Engineer: The target is an ArsR/SmtB family transcription factor from Alphaproteobacteria.

Target sequence: MRTPNHLVRELEADARAAADLLRVLANEHRLLVLCALRTGELSVGQLAERVGLSQSALSQHLARLRSDRIVSTRRQGQTIFYGIADPDALSLVEALAGVMQRRREGR

Starting minibinder: SAKEFIDEIEEVASKLQKKIDKAGEKGDIKKLKKLQDEVDEKMDKLEDKIEKSGNPSKKALEVAEDSYIDLKNAIYILLVQLQ

Predicted complex (target, then binder):
């Protein structure tokens, strides 16, 4: 799909903010966390299983994503559930999945 | 003041984190479960103190919530790994 010209001009004007958003996503483990959250909320235990990270590493990535408001939390008893809070981040993860699929197929 | 609350939050959270780390190193599941309750108790008291201060700082409340989440996650992850 071709990006409209007015959107390209707006991206150029927002280059710093766009780069900052991409910088948060530019990490394999943070991408795996966001991929796991695409379809709904998960507890920290479910994320640990899916991503295969140490406790320390997972906590740091979740803290980074929460600090940048990419994910949010909901408390339920002794458990905290994470969900994607930024629809722009969700859109980027979905677009990236499409890009990577095309790269696999277009060789 | 907001700074005084933030300093207190960070001190309490640091002490709790040390207890969590020590219990995790020992594989002490019973202590980790007790620490879940201790985190709730101590962090709820700090949050109450901030809210009742007459001019509650949103910054201090945010720091308290961030510390609470980090502590609860640290315990929960250790419990999943040890059980």
């Amino acid at each position: 799909m071709r990006t409209p010209n007015h959107l390209v001009r707006e991206l150029e004007a927002d280059a710093r903010a766009a780069a900052d958003l991409l910088r948060v996503l530019a990490n394999e483990h943070r991408l795996l966390v966001l991929c796991a959250l695409r379809t709904g909320e998960l507890s920290v235990g479910q994320l640990a299983e899916r991503v295969g990270l140490s406790q320390s590493a997972l906590s740091q990535h979740l803290a980074r994503l929460r600090s940048d408001r990419i994910v949010s939390t909901r408390r339920q008893g002794q458990t905290i559930f994470y969900g994607i809070a930024d629809p722009d981040a969700l859109s980027l993860v979905e677009a990236l999945a499409g890009v990577m699929q095309r790269r696999r197929e277009g060789r | 003041s907001a700074k005084e609350f933030i300093d207190e939050i960070e001190e309490v959270a640091s002490k709790l984190q040390k207890k969590i780390d020590k219990a995790g190193e020992k594989g002490d599941i019973k202590k980790l479960k007790k620490l879940q309750d201790e985190v709730d108790e101590k962090m709820d008291k700090l949050e109450d103190k901030i809210e009742k201060s007459g001019n509650p700082s949103k910054k201090a409340l945010e720091v308290a919530e961030d510390s609470y989440i980090d502590l609860k996650n640290a315990i929960y992850i250790l419990l999943v790994q040890l059980q």

Analyst: Nothing here is measured; all structures and effects on binding are model predictions.

Engineer: What do p.Tyr68Val and p.Ala74Thr do in the binder's third helix? Tyr68 rests against target Arg75, while Ala74 grazes target Gln55.

Analyst: The variant scores below the starting design and has no reliable docked position. Valine may be too short to replace the ring against Arg75, and both new residues branch near the backbone, which suits helices poorly. Either could be responsible.

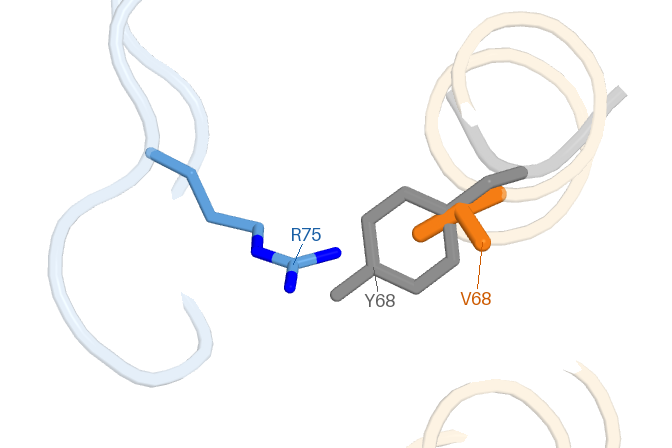
The p.Tyr68Val site beside target Arg75, with the old side chain gray, the new one orange and target residues blue. Throughout, dashed lines are the polar contacts of just the one model drawn; the text goes by what most predictions agree on, which may be fewer bonds.

Engineer: And p.Gln36Asn with p.Lys72Ile? Gln36, in helix two, lies against the target's loop residue Gln78. Lys72 hydrogen-bonds to that glutamine and touches target Ile80.

Analyst: Computed binding goes down, and the placement becomes uncertain. Both replacements are shorter and may fail to reach the loop.

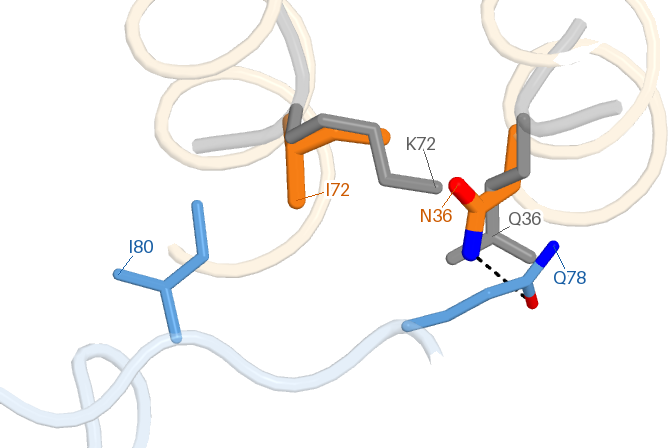
The p.Gln36Asn and p.Lys72Ile sites with target Gln78 and Ile80.

Engineer: Binder Tyr76 covers target Val44 and Gly45. What about p.Tyr76Asn?

Analyst: The calculation disfavors it and finds no convincing pose. In this sequence, a small amide apparently cannot make up for the surface the ring buries.

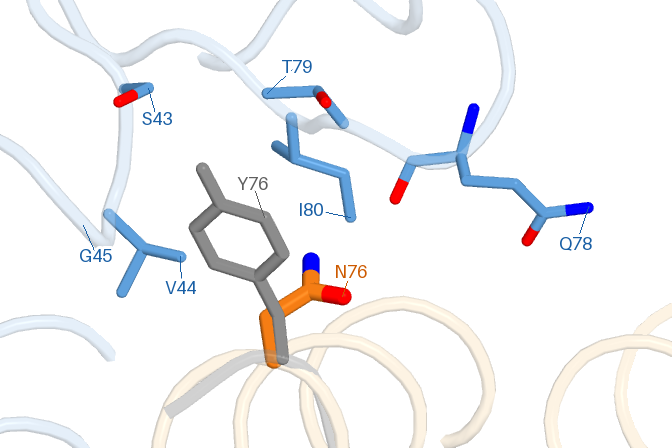
The p.Tyr76Asn variant overlaid on the earlier pose, near target Val44, Gly45 and Gln78.

Engineer: Binder Leu78 only brushes Gln55, on a target helix. How does p.Leu78Ser fare?

Analyst: It scores below the incumbent, still the starting design, with no dependable docking. So faint a contact explains little, though serine may support the binder's helix less well.

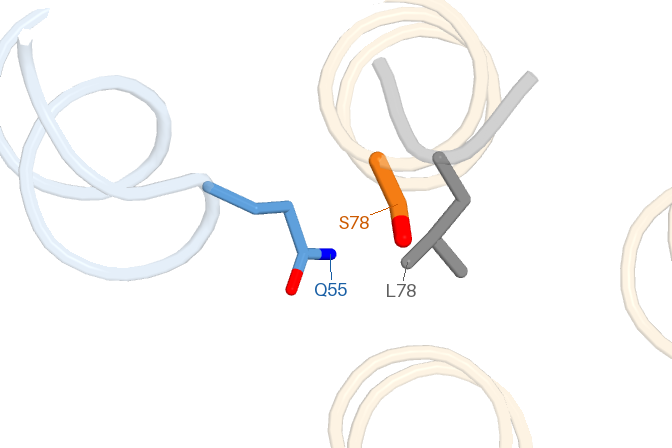
The p.Leu78Ser site beside target Gln55.

Engineer: Suppose that leucine takes p.Leu78Phe, alongside p.Asp70Phe. Binder Asp70 has no lasting target contact.

Analyst: Computed binding is about level, so the incumbent stays. The pose is doubtful, and neither ring can be assigned a contact.

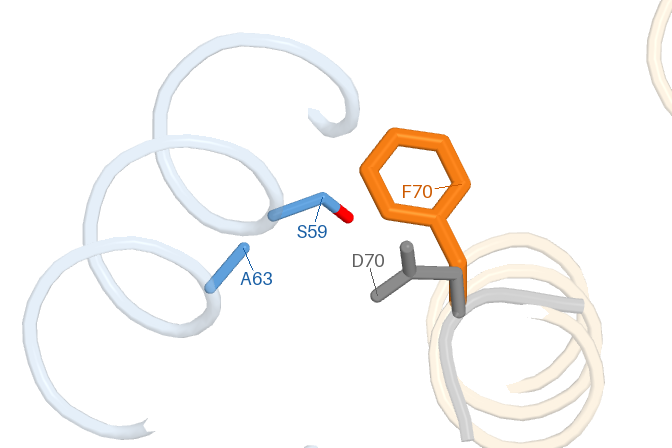
The p.Asp70Phe site near target Ser59 and Ala63.

Engineer: What about p.Asp37Ser and p.Lys72Gln? Asp37 skims target Gln78, while Lys72 has its hydrogen bond there and its contact with Ile80.

Analyst: The pair is disfavored by the calculation and lacks a clear binding position. Each mutation removes a charge near the loop, but their effects cannot be separated.

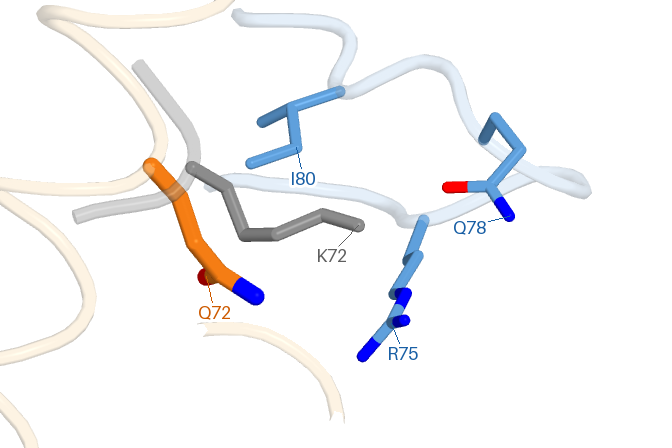
The p.Lys72Gln site with target Arg75, Gln78 and Ile80.

Engineer: Binder Asp66 forms a salt bridge with Arg66 on a target helix. What happens with p.Asp66Tyr?

Analyst: Computed binding goes down, and no trustworthy pose emerges. Tyrosine can stack on arginine but cannot balance its charge, which probably matters here.

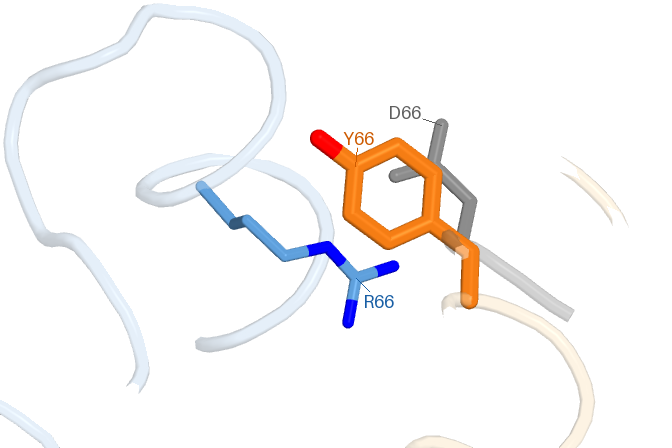
The p.Asp66Tyr site facing target Arg66.

Engineer: How about p.Tyr76Asn together with p.Leu78His? These replace the ring over target Val44 and Gly45 and the leucine at the edge of Gln55.

Analyst: This variant scores far above the incumbent and replaces it. Asn76 hydrogen-bonds to the backbone of target Gln78, and His78 settles against Gln55. Binder Asp70 gains a salt bridge to Arg66, Ala74 meets Gln55 and Ile77 reaches Ala48, while Ile69 leaves target Ile80. The helix seems to seat differently. Since Asn76 alone is disfavored, histidine appears to supply something necessary, but histidine alone is untested.

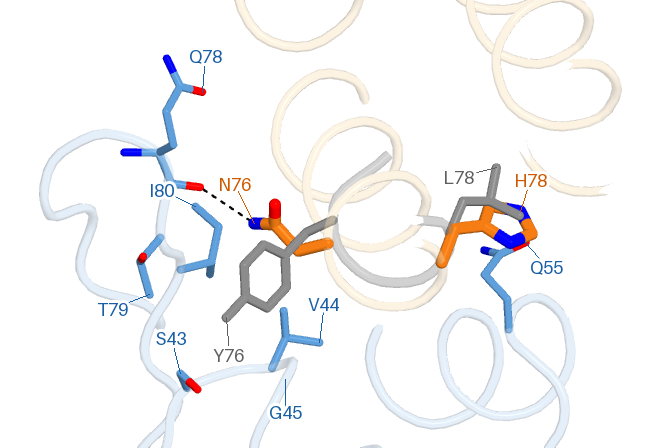
The p.Tyr76Asn and p.Leu78His sites with target Val44, Gly45, Gln55 and Gln78.

Engineer: In this incumbent, binder Gln81 hydrogen-bonds to the backbone of Leu53 in a target loop. What does p.Gln81Glu do?

Analyst: Computed binding drops sharply. Glu81 holds no stable contact. Binder Ile69 regains Ile80, but Asp40 loses its hydrogen bond to target Gln78, Asp70 its salt bridge and Ala74 its contact with Gln55. Glutamate cannot donate a hydrogen bond as the amide can, so this end of the helix may lose an anchor.

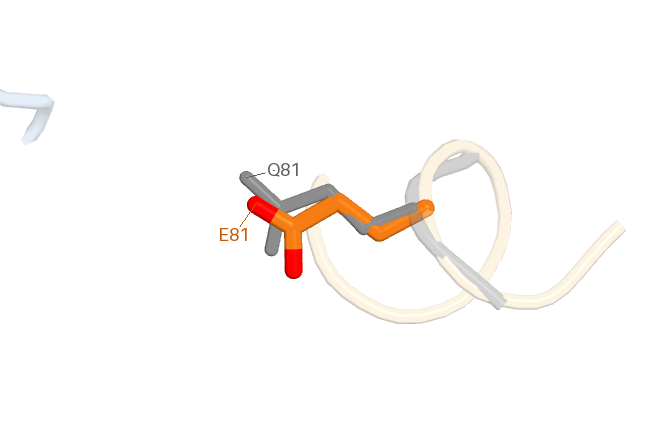
A close-up of p.Gln81Glu, with the old binder overlaid on the new pose.

Engineer: And p.His78Leu with p.Gln81Asn, changing the residues that meet target Gln55 and Leu53?

Analyst: They are strongly disfavored by the calculation. Neither new residue keeps a consistent contact, and the bridge from binder Asp70 to Arg66 disappears. Asparagine may be too short and leucine lacks histidine's polar ring, but their shares are unknown.

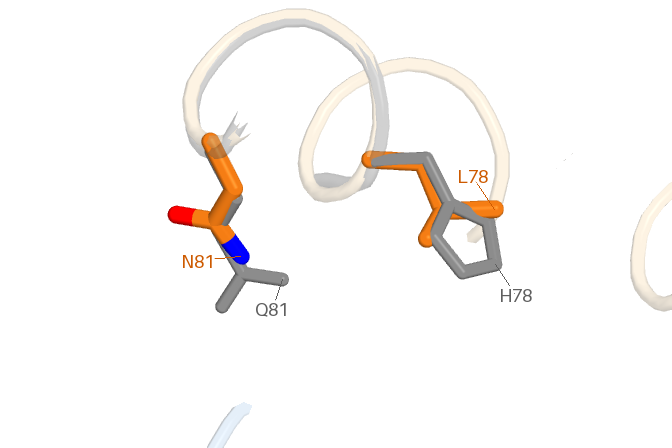
A close-up of p.His78Leu and p.Gln81Asn, with the old binder overlaid on the new pose.

Engineer: Binder Glu65 has no persistent partner on the target. How does p.Glu65Gln compare?

Analyst: It scores far below the incumbent. Gln65 has no partner either, and Lys72 slips off target Ile80. The contacts hardly explain so large a drop. The negative charge may matter, with target Arg66 and Arg75 nearby.

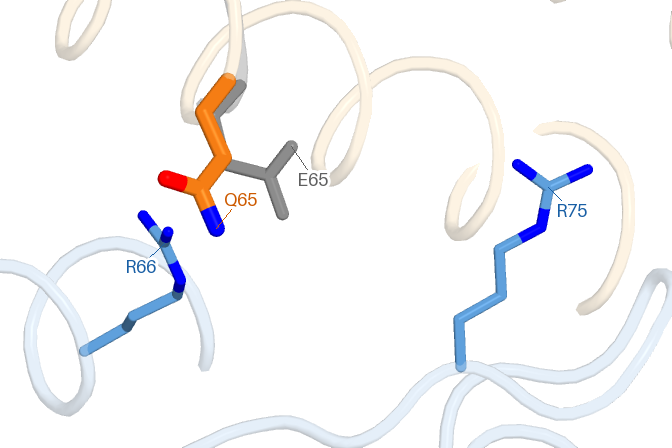
The p.Glu65Gln site near target Arg66 and Arg75.

Engineer: What of p.Lys72Tyr and p.Ile77His? Lys72 engages target Gln78 and Ile80, and Ile77 nestles among Val44, Ala48, Gln55 and Leu58.

Analyst: Computed binding falls steeply, with no credible docking. A polar ring probably fits isoleucine's mostly hydrophobic niche badly, though tyrosine could also crowd the loop.

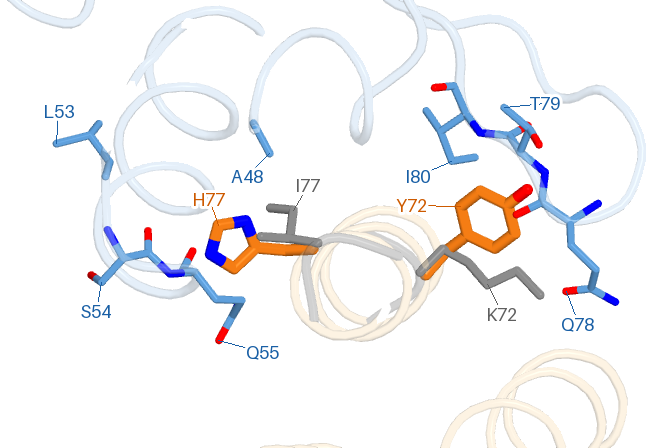
The p.Lys72Tyr and p.Ile77His variant overlaid on the earlier pose, near target Ala48, Gln55, Gln78 and Ile80.

Engineer: Take p.Asp21Glu in helix one and p.Asp37Glu in helix two. The aspartates only graze target Gln55 and Gln78, respectively.

Analyst: The calculation disfavors the pair. Both glutamates remain just as marginal, so the extra length adds no evident contact, and the reason for the decline is unclear.

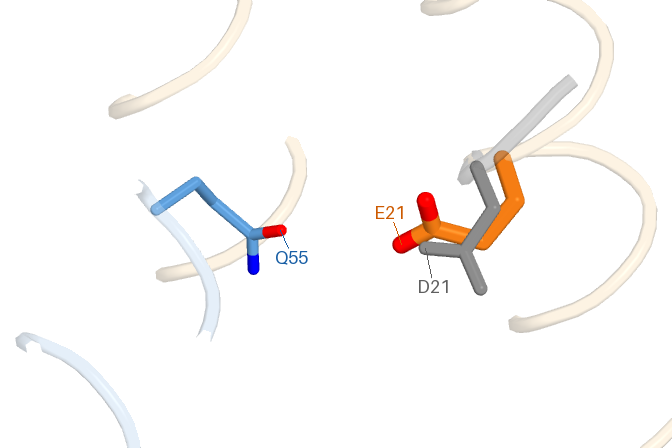
The p.Asp21Glu site near target Gln55.

Engineer: What about p.His78Asn alone, replacing the ring against target Gln55?

Analyst: That scores far below the incumbent. Asn78 makes no lasting contact. Polarity alone seems insufficient, and histidine's reach and flat surface probably count too.

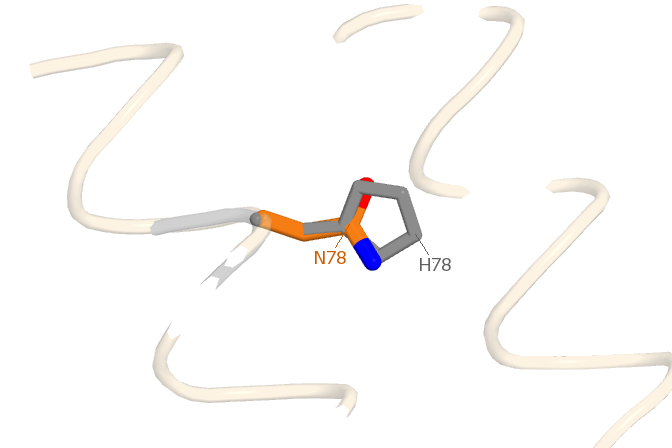
A close-up of p.His78Asn, with the old binder overlaid on the new pose.

Engineer: Binder Ala74 also sits against Gln55. What comes of p.Ala74Leu?

Analyst: Computed binding goes down heavily, and the pose becomes unreliable. The helices probably approach too closely here to admit leucine.

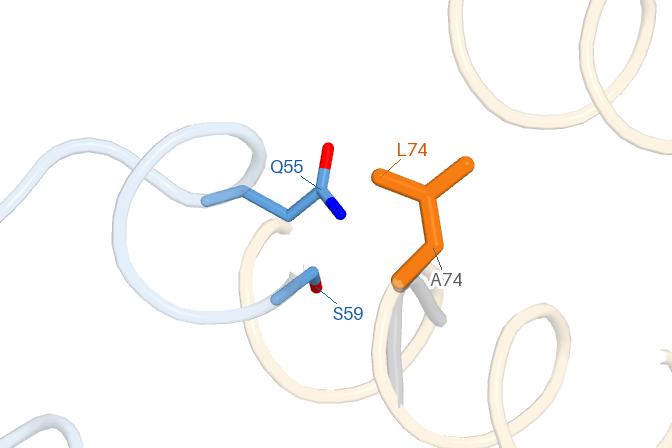
The p.Ala74Leu variant overlaid on the earlier pose, beside target Gln55 and Ser59.

Engineer: How do p.Gln36Met and p.Asn73Asp fare? Gln36 leans on target Gln78. Asn73 touches Val44 and the strand residue Tyr82, and hydrogen-bonds to that tyrosine.

Analyst: The variant is favored by the calculation and becomes the incumbent. Met36 still lies against Gln78, while Asp73 keeps the asparagine's contacts and adds a salt bridge to Arg66. Binder Asn76 gains Val44, and Lys72 loses Ile80. The new charge pair is a plausible reason, although methionine may contribute.

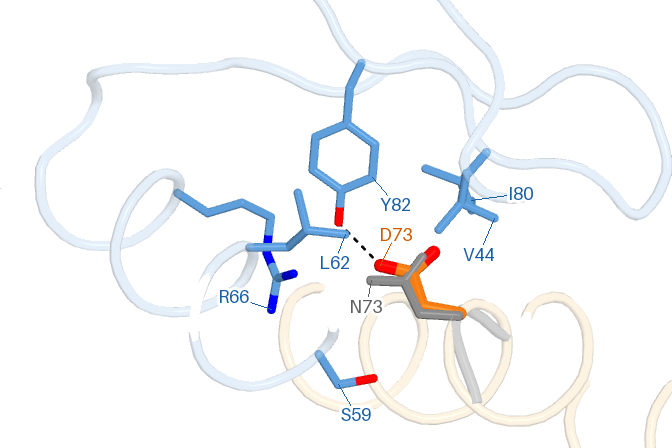
The p.Asn73Asp site with target Val44, Arg66 and Tyr82.

Engineer: That leaves binder Lys72 with its hydrogen bond to target Gln78. What does p.Lys72Met do?

Analyst: Computed binding goes up, and this mutation is carried forward. Met72 lies against Gln78 without the hydrogen bond. It may help by keeping a long, flexible chain while shedding positive charge near the target's arginines. Isoleucine, glutamine and tyrosine also shed that charge, but each came with another mutation on an earlier design, so they offer no clean comparison.

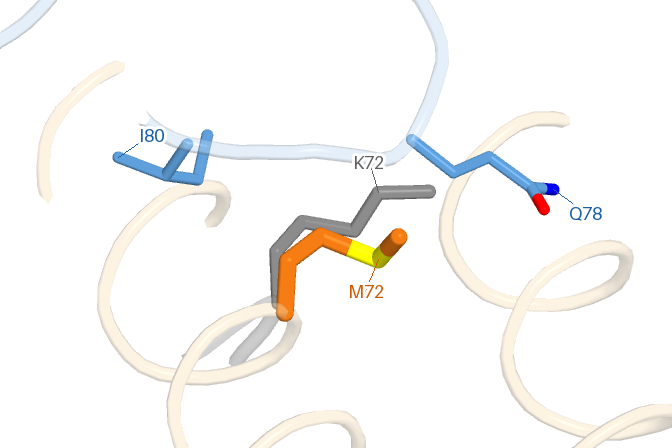
The p.Lys72Met site with target Gln78 and Ile80.

Engineer: And p.Ile69His with p.Ala74Val? In this incumbent, Ile69 fits against target Arg66, Thr73 and Ile80, and Ala74 against Gln55.

Analyst: The calculation strongly disfavors them and cannot place the binder with confidence. Histidine may disturb the packing on the target's strands. Valine may crowd Gln55, consistent with the threonine and leucine variants, though only leucine is tested alone.

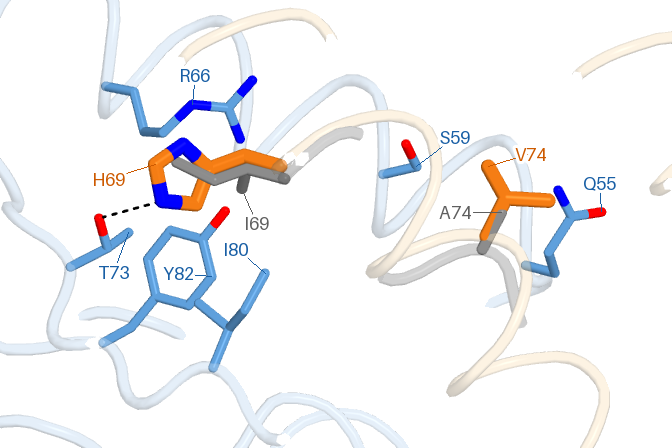
The p.Ile69His and p.Ala74Val sites with target Gln55, Arg66, Thr73 and Ile80.

Engineer: Binder Glu65 now forms a salt bridge with target Arg75. What about p.Glu65Asp?

Analyst: Computed binding is essentially unchanged, and the incumbent stays. The shorter Asp65 has no stable contact. Together with the glutamine result, this suggests that negative charge here matters more than the particular bridge.

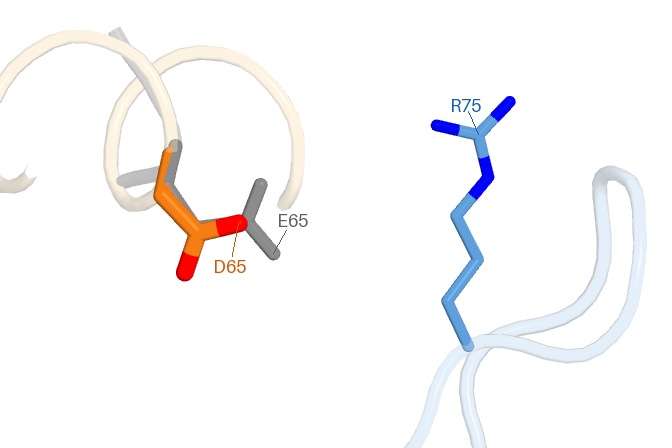
The p.Glu65Asp site near target Arg75.

Engineer: Which design comes out best overall?

Analyst: The one carrying p.Gln36Met, p.Lys72Met, p.Asn73Asp, p.Tyr76Asn and p.Leu78His. It scores far above the start, with a confidently predicted interface.

Its sequence is: SAKEFIDEIEEVASKLQKKIDKAGEKGDIKKLKKLMDEVDEKMDKLEDKIEKSGNPSKKALEVAEDSYIDLMDAINIHLVQLQ

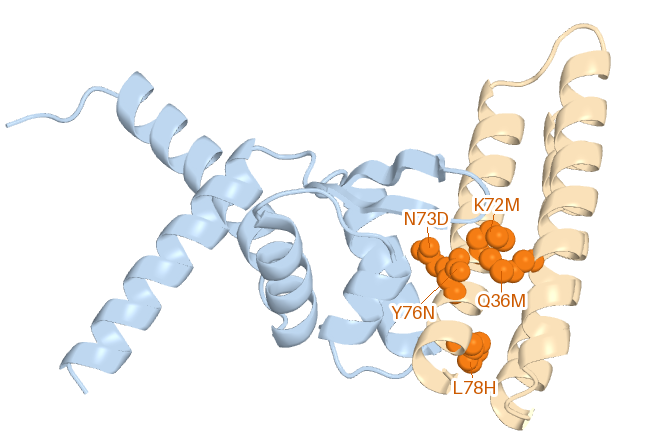
The final complex, with the target pale blue, the binder pale orange and side chains that differ from the start as orange spheres.

Engineer: So what does this target want from a binder?

Analyst: The predictions favor a helix that presents acids to the target's arginines. Binder Asp66, Asp70 and Asp73 pair with Arg66, and Glu65 with Arg75, although aspartate serves about equally at 65. Hydrophobic packing accompanies them, with Tyr68 on Arg75, Ile69 against Thr73 and Ile80, Ile77 among Val44, Ala48 and Leu58, and Val80 over Gly45 and Glu49.

Around target Gln55, they favor a small alanine at 74 and histidine at 78, which both packs and hydrogen-bonds in the final model. Amides secure the target's backbone, Asn76 at Gln78 and Gln81 at Leu53, though Asn76 is favored only alongside His78. Target Gln78 also takes packing from binder Met36 and Met72 and hydrogen bonds from Asp37 and Asp40.

The predictions argue against removing the charge at binder positions 65 or 66, enlarging 74, shrinking His78 or putting an acid at 81. Histidine at 69 or 77 also looks unfavorable, though that evidence comes only from paired mutations.